Q: What surface of the target does this nanobody cover?

A: It covers several strands and neighbouring loops of a glycolipid-binding domain-containing protein from Pedobacter. The structures and binding effects, however plausible, are all computed rather than measured.

Q: The target sequence is: MEQLQPETKQINLLWEGHHYKSVENCVVTIQEKGTEITAVVIGDSGEKPFRLDYTIRTNQKWETVFFDIKSQFDDQRVELSFESDGKGNWTDHGKPLEEFKGCIDIDISLTPFTNTLPIRRLGSKLKTEQEIKVIYFDILKQRVRPNLQAYIALTDFCYQYRNINNGYEALLTVDEQGLVVVYPSRFIRGTHVESNY

The starting nanobody is: QVQLQESGGGLVQAGGSLRVSCAASGRNFIISAFAWFRQAPGKEREFLAAMNSDGYTAYGDSVRGRFTISRDYAKNSVDLQLDGLRPEDTAVYYCAAYAYDPREDDGFSRAYWGQGTQVTVSS

Predicted complex (target, then binder):
């Protein structure tokens, strides 16, 4: 008699931030019904320390259904938490957020983790360039806006990212899970440990 | 700003080889990655190969095993060795560089493109 049991895969990793001097510990917990991400980023911008804590939850399709962001920078503390149906309909404690309609993924400026969201969600559709709308969090400038972006897989492990609104372009190197290994000039992956239980 | 100059294109028989090169010039920029693309008439631009500043390489599926990217860091240049060429490899070959100014705080990366070099493969 043989039984298949659901496994939880956990990835515990570090990133070094090179544009801002920072270190991130990111823990990705993948389960059958969805994925939860928790992380802390500590760093320095212009001789001022910052701290960012975030939690993200996705469903099975890597559509974002919840996030919580807490930041501390320049004598300000900000907390922001939204829920979504995964289809671009967002609420703030039950109150609809019309501005973000059509945004499925989020993009948090101090971490490369959120680049994984469209990579995993879109999968093989990225064999051609895909334009997406995201909720963009500029943590240090304390701005939250919808943002148009484009992604294309050049290979299984190399993606071109483009910010349509400002023209930023970069090639991202990712691993088998779509987690960034190199974001040139901005982030490099450090220690990486996978566990199953 | 970065200027890119491709060279080394030309006419070659099927099964033959060419080396195309791309030299970057300019001031106050660091190149974080080079990439090669090609475009045949009436087709979309196709990715061929990339190499980032850490030496990590990537190749498109259609050229894996036939094309080899290499970089000369001292000259800010990148080569693409084209082996086993076929008539369907006929295209304009473009170099791209992703670069930023290390003196600016924003680390803003842009793509710069060369004018291309023609590669023609006869049967």
């Amino acid at each position: 008699m043989e039984q298949l049991q659901p496994e939880t895969k956990q990835i515990n990793l570090l990133w070094e931030g090179h544009h801002y001097k920072s270190v991130e510990n990111c823990v990705v917990t993948i389960q059958e019904k969805g994925t939860e991400i928790t992380a802390v980023v500590i760093g320095d911008s212009g001789e001022k320390p910052f701290r960012l804590d975030y939690t993200i939850r996705t469903n099975q399709k890597w559509e974002t259904v919840f996030f919580d962001i807490k930041s501390q920078f320049d004598d300000q503390r900000v907390e922001l938490s939204f829920e979504s149906d995964g289809k671009g309909n967002w609420t703030d404690h039950g109150k609809p957020l019309e501005e973000f309609k059509g945004c499925i993924d989020i993009d948090i400026s101090l971490t490369p983790f959120t680049n994984t969201l469209p990579i995993r969600r879109l999968g093989s559709k990225l064999k051609t360039e895909q334009e997406i709308k995201v909720i963009y969090f500029d943590i240090l400038k304390q701005r939250v806006r919808p943002n148009l972006q484009a992604y294309i897989a050049l290979t299984d492990f190399c993606y071109q990212y483009r910010n349509i609104n400002n023209g930023y372009e970069a090639l991202l190197t990712v691993d088998e899970q779509g987690l960034v290994v190199v974001y040139p000039s901005r982030f490099i992956r450090g220690t990486h440990v996978e566990s199953n239980y | 700003q970065v200027q890119l100059q491709e060279s080394g294109g030309g006419l070659v028989q099927a099964g033959g080889s060419l080396r195309v090169s791309c030299a970057a010039s300019g001031r106050n920029f660091i190149i974080s990655a080079f990439a090669w693309f090609r475009q045949a008439p009436g087709k979309e631009r196709e990715f061929l190969a990339a190499m980032n500043s850490d030496g990590y390489t990537a190749y498109g599926d259609s050229v894996r095993g036939r094309f080899t990217i290499s970089r000369d860091y001292a000259k800010n240049s990148v080569d693409l060795q084209l082996d086993g060429l076929r008539p369907e490899d006929t295209a304009v070959y473009y170099c791209a560089a992703y670069a930023y100014d290390p003196r600016e705080d924003d680390g803003f990366s842009r793509a710069y493109w060369g004018q291309g070099t023609q590669v023609t493969v006869s049967s």

Numbering runs sequentially along each chain, not by an antibody scheme, and each step is compared with the baseline, the best design so far. What do Y56D and F108I do together?

A: Y56 in CDR2 rests against target T173, while F108 in CDR3 covers target N166, G167 and Y168. The modelled interface deteriorates, so the start remains the baseline. D56 has no steady partner and I108 reaches only Y168. Lost aromatic packing is a likely cause, at either site or both.

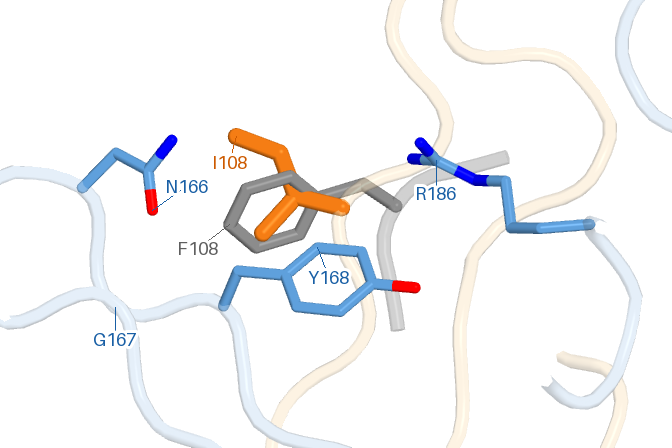
F108I near target N166, G167, Y168 and R186, with the old side chain gray, the new orange and target residues blue. Here and below, any dashes link polar atoms that lie close in one sampled model; the text follows the consensus of the predictions, so the two can differ.

Q: What about D54E?

A: D54 in CDR2 only grazes target V182 and I188. Predicted affinity rises, and E54 joins the baseline. It now lies against both hydrophobic residues, probably because its extra methylene extends its reach. Binder A33 also meets target L171.

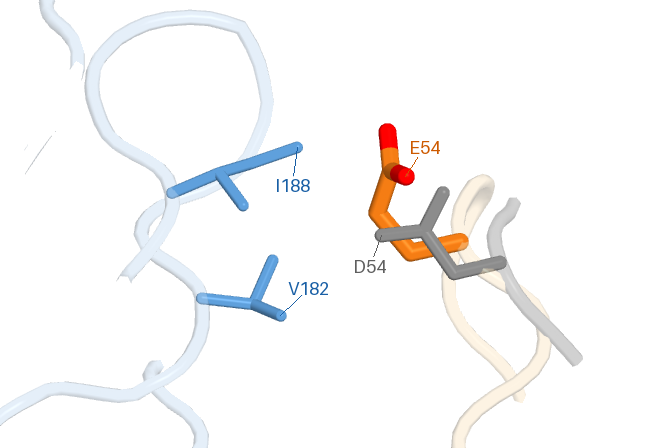
D54E beside target V182 and I188.

Q: And reversing a charge with E104R?

A: E104 in CDR3 makes marginal contact with target H19. Predicted affinity holds about level, and the mutation is not kept. R104 finds no steady partner, which may be why its charge matters little, although the backbone of binder G107 gains a hydrogen bond to target R186.

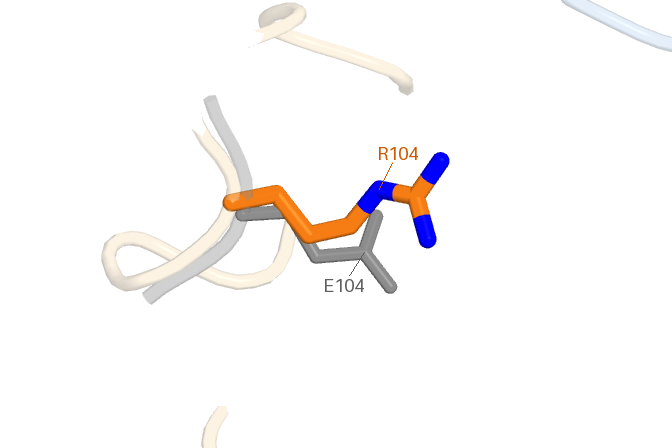
E104R, with no target residue close enough to draw.

Q: How do D106S and A111V fare?

A: Both are in CDR3, where the D106 backbone hydrogen-bonds to target R186 and A111 touches target E169. Predicted affinity falls sharply, and both mutations are dropped. Yet those contacts survive, and backbone bonds form from S106 to target H19 and from binder G107 to R186. The contacts do not explain the loss.

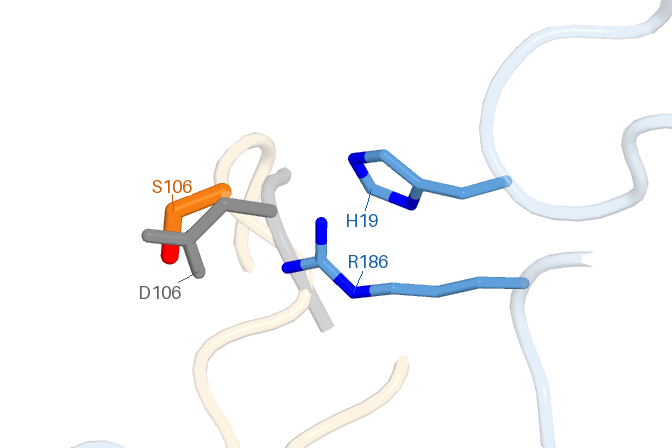
D106S beside target H19 and R186.

Q: What does N52R do?

A: N52 in CDR2 hydrogen-bonds to target T173. The modelled interface deteriorates greatly, so asparagine stays. R52 keeps that bond and reaches target P184, but binder A33 loses target L171. The long, charged side chain may disturb the fit nearby.

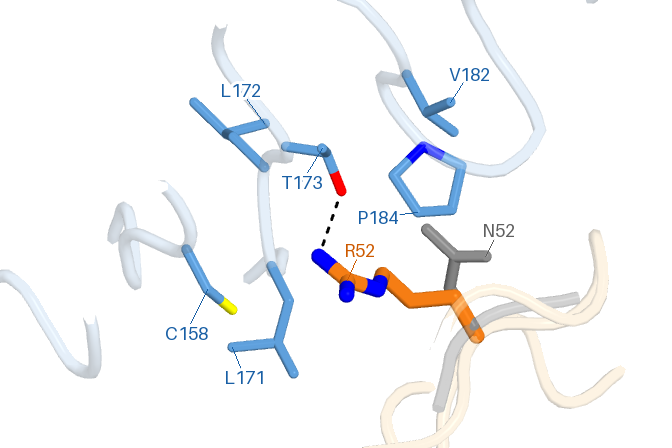
N52R among target residues including L171, T173 and P184.

Q: What happens with Y98L and S109T?

A: In CDR3, Y98 hydrogen-bonds to target Q160 and lies across it, E169, A170 and L171. Binder S109 touches target Y168 and bonds to the E169 backbone through both its backbone and its side chain. Predicted affinity falls steeply, leaving the baseline unchanged. The variant cannot be placed reliably, so its contacts are unknown. Either mutation may remove an anchor.

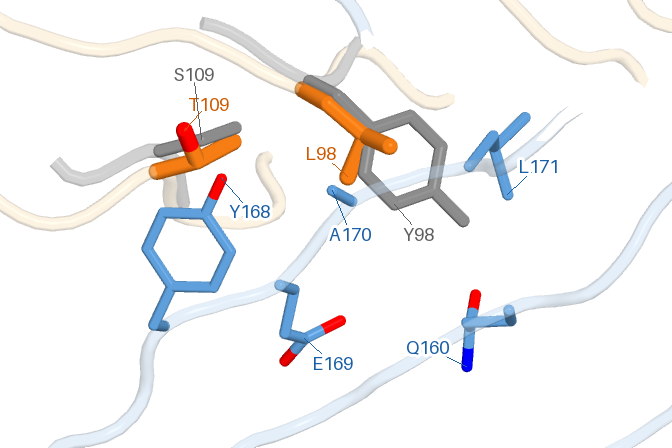
Y98L and S109T laid onto the earlier design's pose, near target Q160 and Y168 through L171.

Q: And Y98F alone?

A: This removes just the hydroxyl that bonds to target Q160. The modelled interface deteriorates, and tyrosine is retained. F98 touches the same residues but lacks the hydrogen bond, which suggests that the bond adds something beyond the ring's packing.

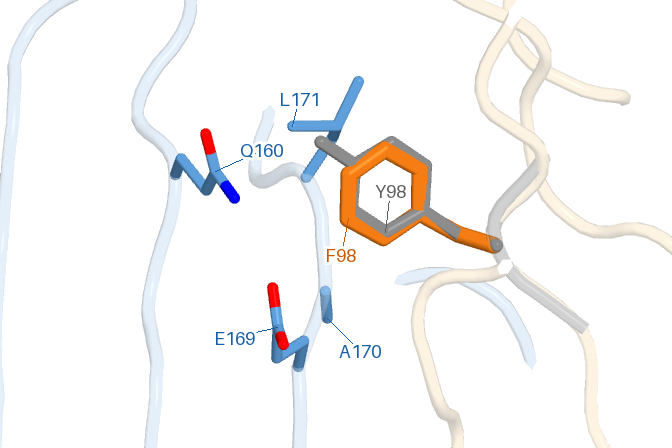
Y98F against target Q160, E169, A170 and L171.

Q: What if S32D accompanies E104R?

A: S32 in CDR1 sits against target P184, while E104 hardly reaches target H19. The modelled interface improves, and both mutations enter the baseline. D32 keeps P184 and gains a hydrogen bond to target S185, while R104 has no steady contact. CDR3 contacts also shift: F108 trades target N166 and G167 for R186, and S109 leaves target Y168. Binder R110 now touches Y168 and bonds to the N166 backbone. Since E104R alone changes little, S32D probably drives the gain, its carboxylate being a good hydrogen-bond acceptor.

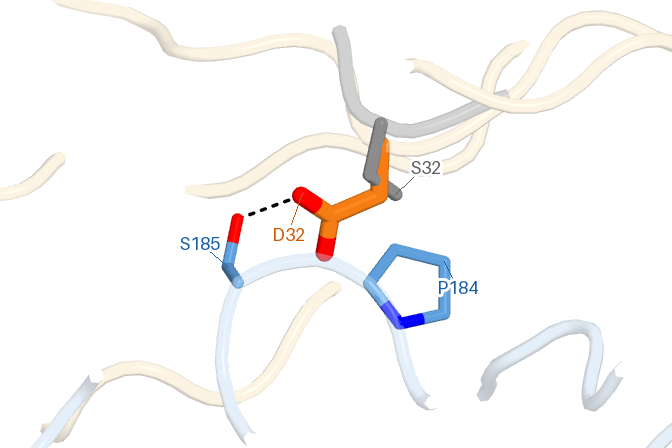
S32D beside target P184 and S185.

Q: What follows from Y98V with F108Q?

A: Y98 holds target Q160 and E169 through L171, and F108 now leans on target Y168 and R186. Predicted affinity falls a long way, and neither mutation is kept. No dependable binding pose emerges. Losing both broad aromatic faces plausibly costs too much packing, though their effects cannot be separated.

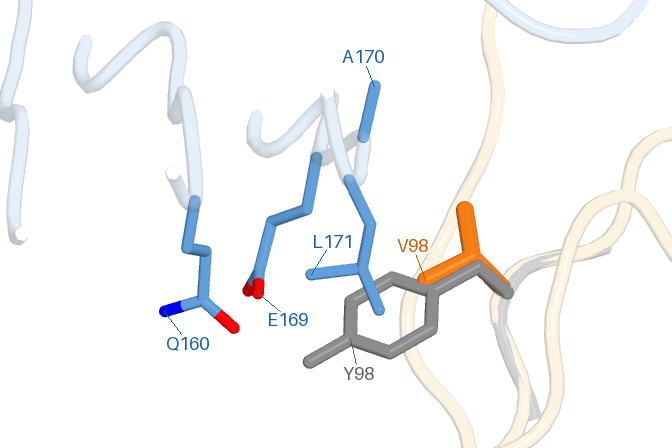
Y98V laid onto the earlier design's pose, near target Q160, E169, A170 and L171.

Q: How about Y59D and S109D?

A: Y59 in CDR2 merely brushes target T155, while S109 grips the backbone of target E169. The modelled interface deteriorates severely, so the baseline stands. D59 remains marginal, and D109 keeps the backbone pairing but loses the side-chain bond. Aspartate cannot donate a hydrogen bond as serine does and may repel E169, though Y59D could also contribute.

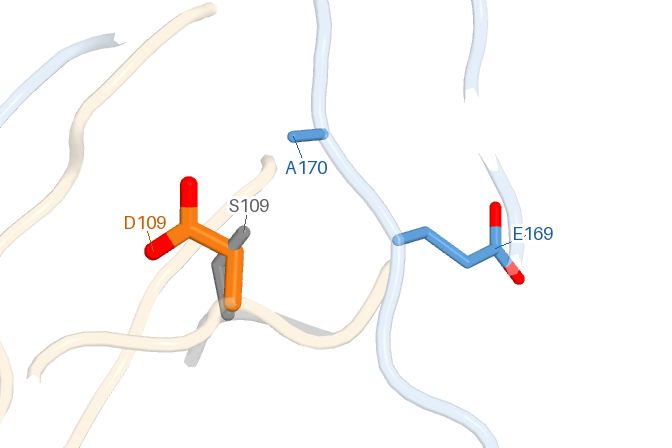
S109D beside target E169 and A170.

Q: And A50G with Y98L?

A: A50 in CDR2 scarcely meets target L171, part of the patch that Y98 covers while bonding to target Q160. Predicted affinity falls heavily, and the pair is discarded. The binding pose is uncertain. Every variant lacking a ring at 98 behaves this way, which implicates that position, although each carries a second mutation.

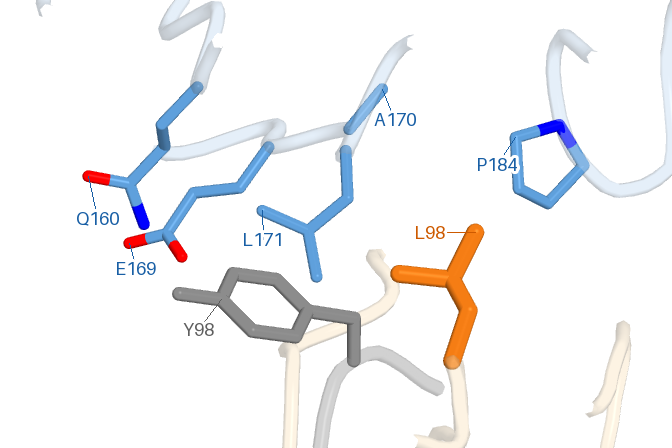
Y98L near target Q160, E169, A170, L171 and P184.

Q: What do Y56M and D106N change?

A: In this baseline, Y56 contacts target T173, V181 and V182. D106 touches and hydrogen-bonds to target Y168, and its backbone bonds to target H19. The modelled interface is about as good as before, so neither is adopted. M56 keeps T173 and V182, N106 bonds through its backbone to target H19 and R186, and binder Y100 gains a bond to target S185. Small losses and gains may cancel.

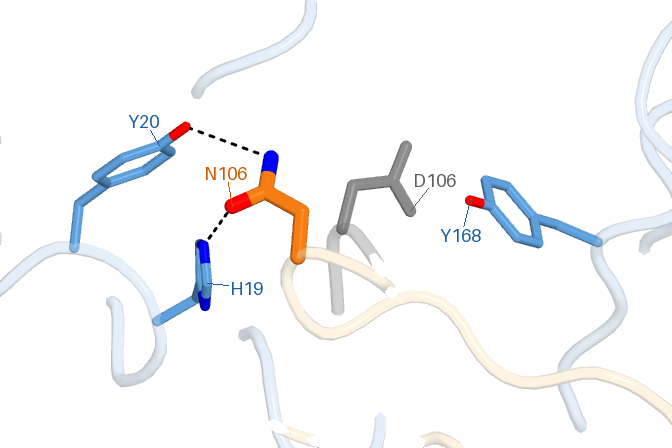
D106N near target H19, Y20 and Y168.

Q: What about Y100F with D106G?

A: Y100 in CDR3 rests on target S185, and D106 engages target H19 and Y168. Predicted affinity rises, making this the new baseline. F100 still meets S185, while G106 gives up Y168 and bonds through its backbone to target H19 and R186. Glycine's flexibility may help the loop settle, but this step does not isolate either mutation.

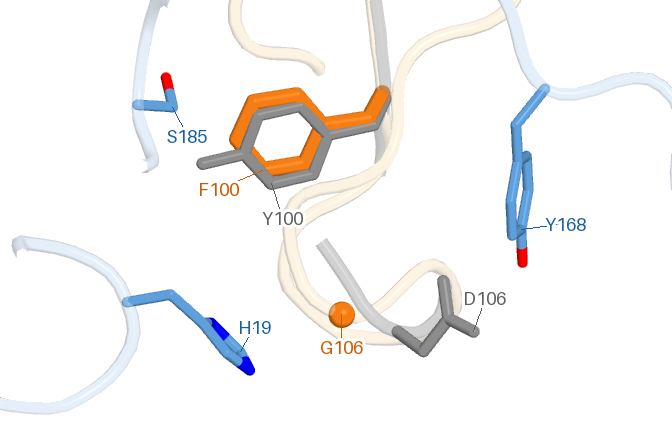
D106G and Y100F near target H19, Y168 and S185.

Q: And D105E with G106S?

A: D105 in CDR3 just skims target Y168, while G106 makes those backbone bonds to H19 and R186. The modelled interface deteriorates, and the baseline is unchanged. E105 stays peripheral, and S106 keeps both bonds and adds packing against H19. Binder S109, however, loses its side-chain bond to target E169, perhaps reflecting an unfavorable shift in the loop.

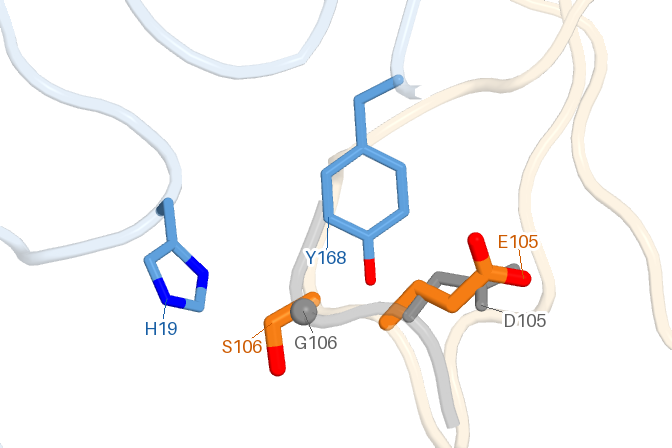
G106S and D105E near target H19 and Y168.

Q: How do F100Y and G106L compare?

A: F100 contacts target S185, and G106 bonds to target H19 and R186. With this pair predicted affinity falls, so it is set aside. The restored Y100 still touches S185, while L106 keeps the R186 bond but trades the H19 bond for packing. A bulky side chain may hinder the loop's approach, though the returning hydroxyl could also matter.

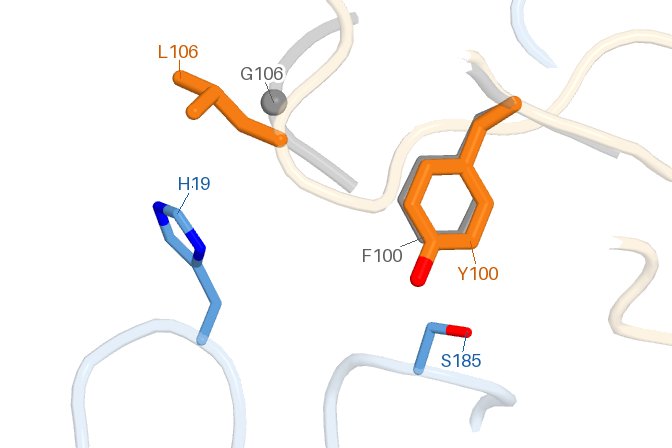
G106L and F100Y near target H19 and S185.

Q: Which design is best overall?

A: The one carrying S32D, D54E, Y100F, E104R and D106G. Its modelled interface is confidently predicted and improves greatly on the start.

Its sequence is: QVQLQESGGGLVQAGGSLRVSCAASGRNFIIDAFAWFRQAPGKEREFLAAMNSEGYTAYGDSVRGRFTISRDYAKNSVDLQLDGLRPEDTAVYYCAAYAFDPRRDGGFSRAYWGQGTQVTVSS

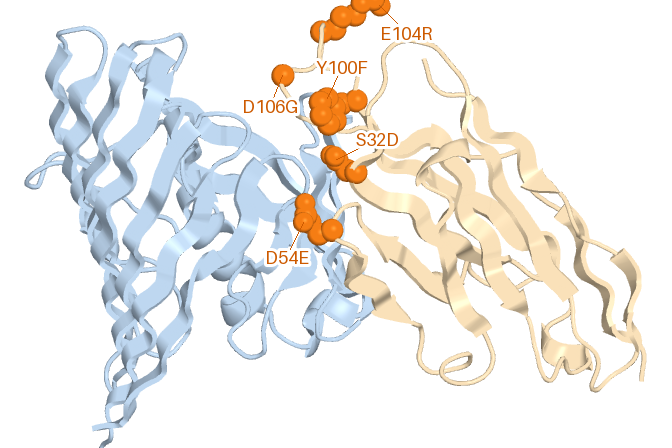
The whole final complex, target pale blue and binder pale orange, with side chains that differ from the start as orange spheres.

Q: What does this target want from a binder?

A: The predictions favor tyrosine at binder position 98, with its ring across target E169 through L171 and its hydroxyl bonded to Q160. They also favor serine at 109 to pair with the E169 backbone and an aromatic ring at 108 against target Y168 and R186, though that evidence comes from paired mutations.

Around this core, they favor an acceptor such as aspartate at 32 for target S185, glutamate's reach at 54 for target V182 and I188, and a compact asparagine at 52 for target T173. Glycine at 106, bonding through its backbone, does well together with phenylalanine at 100. Position 56 appears to accept tyrosine or methionine for packing, and 104 tolerates either charge.

The predictions argue against removing the ring or hydroxyl at 98 and against arginine at 52. Less certainly, they disfavor aspartate at 56 or 109 and serine or leucine at 106. Added contacts alone do not ensure higher predicted affinity.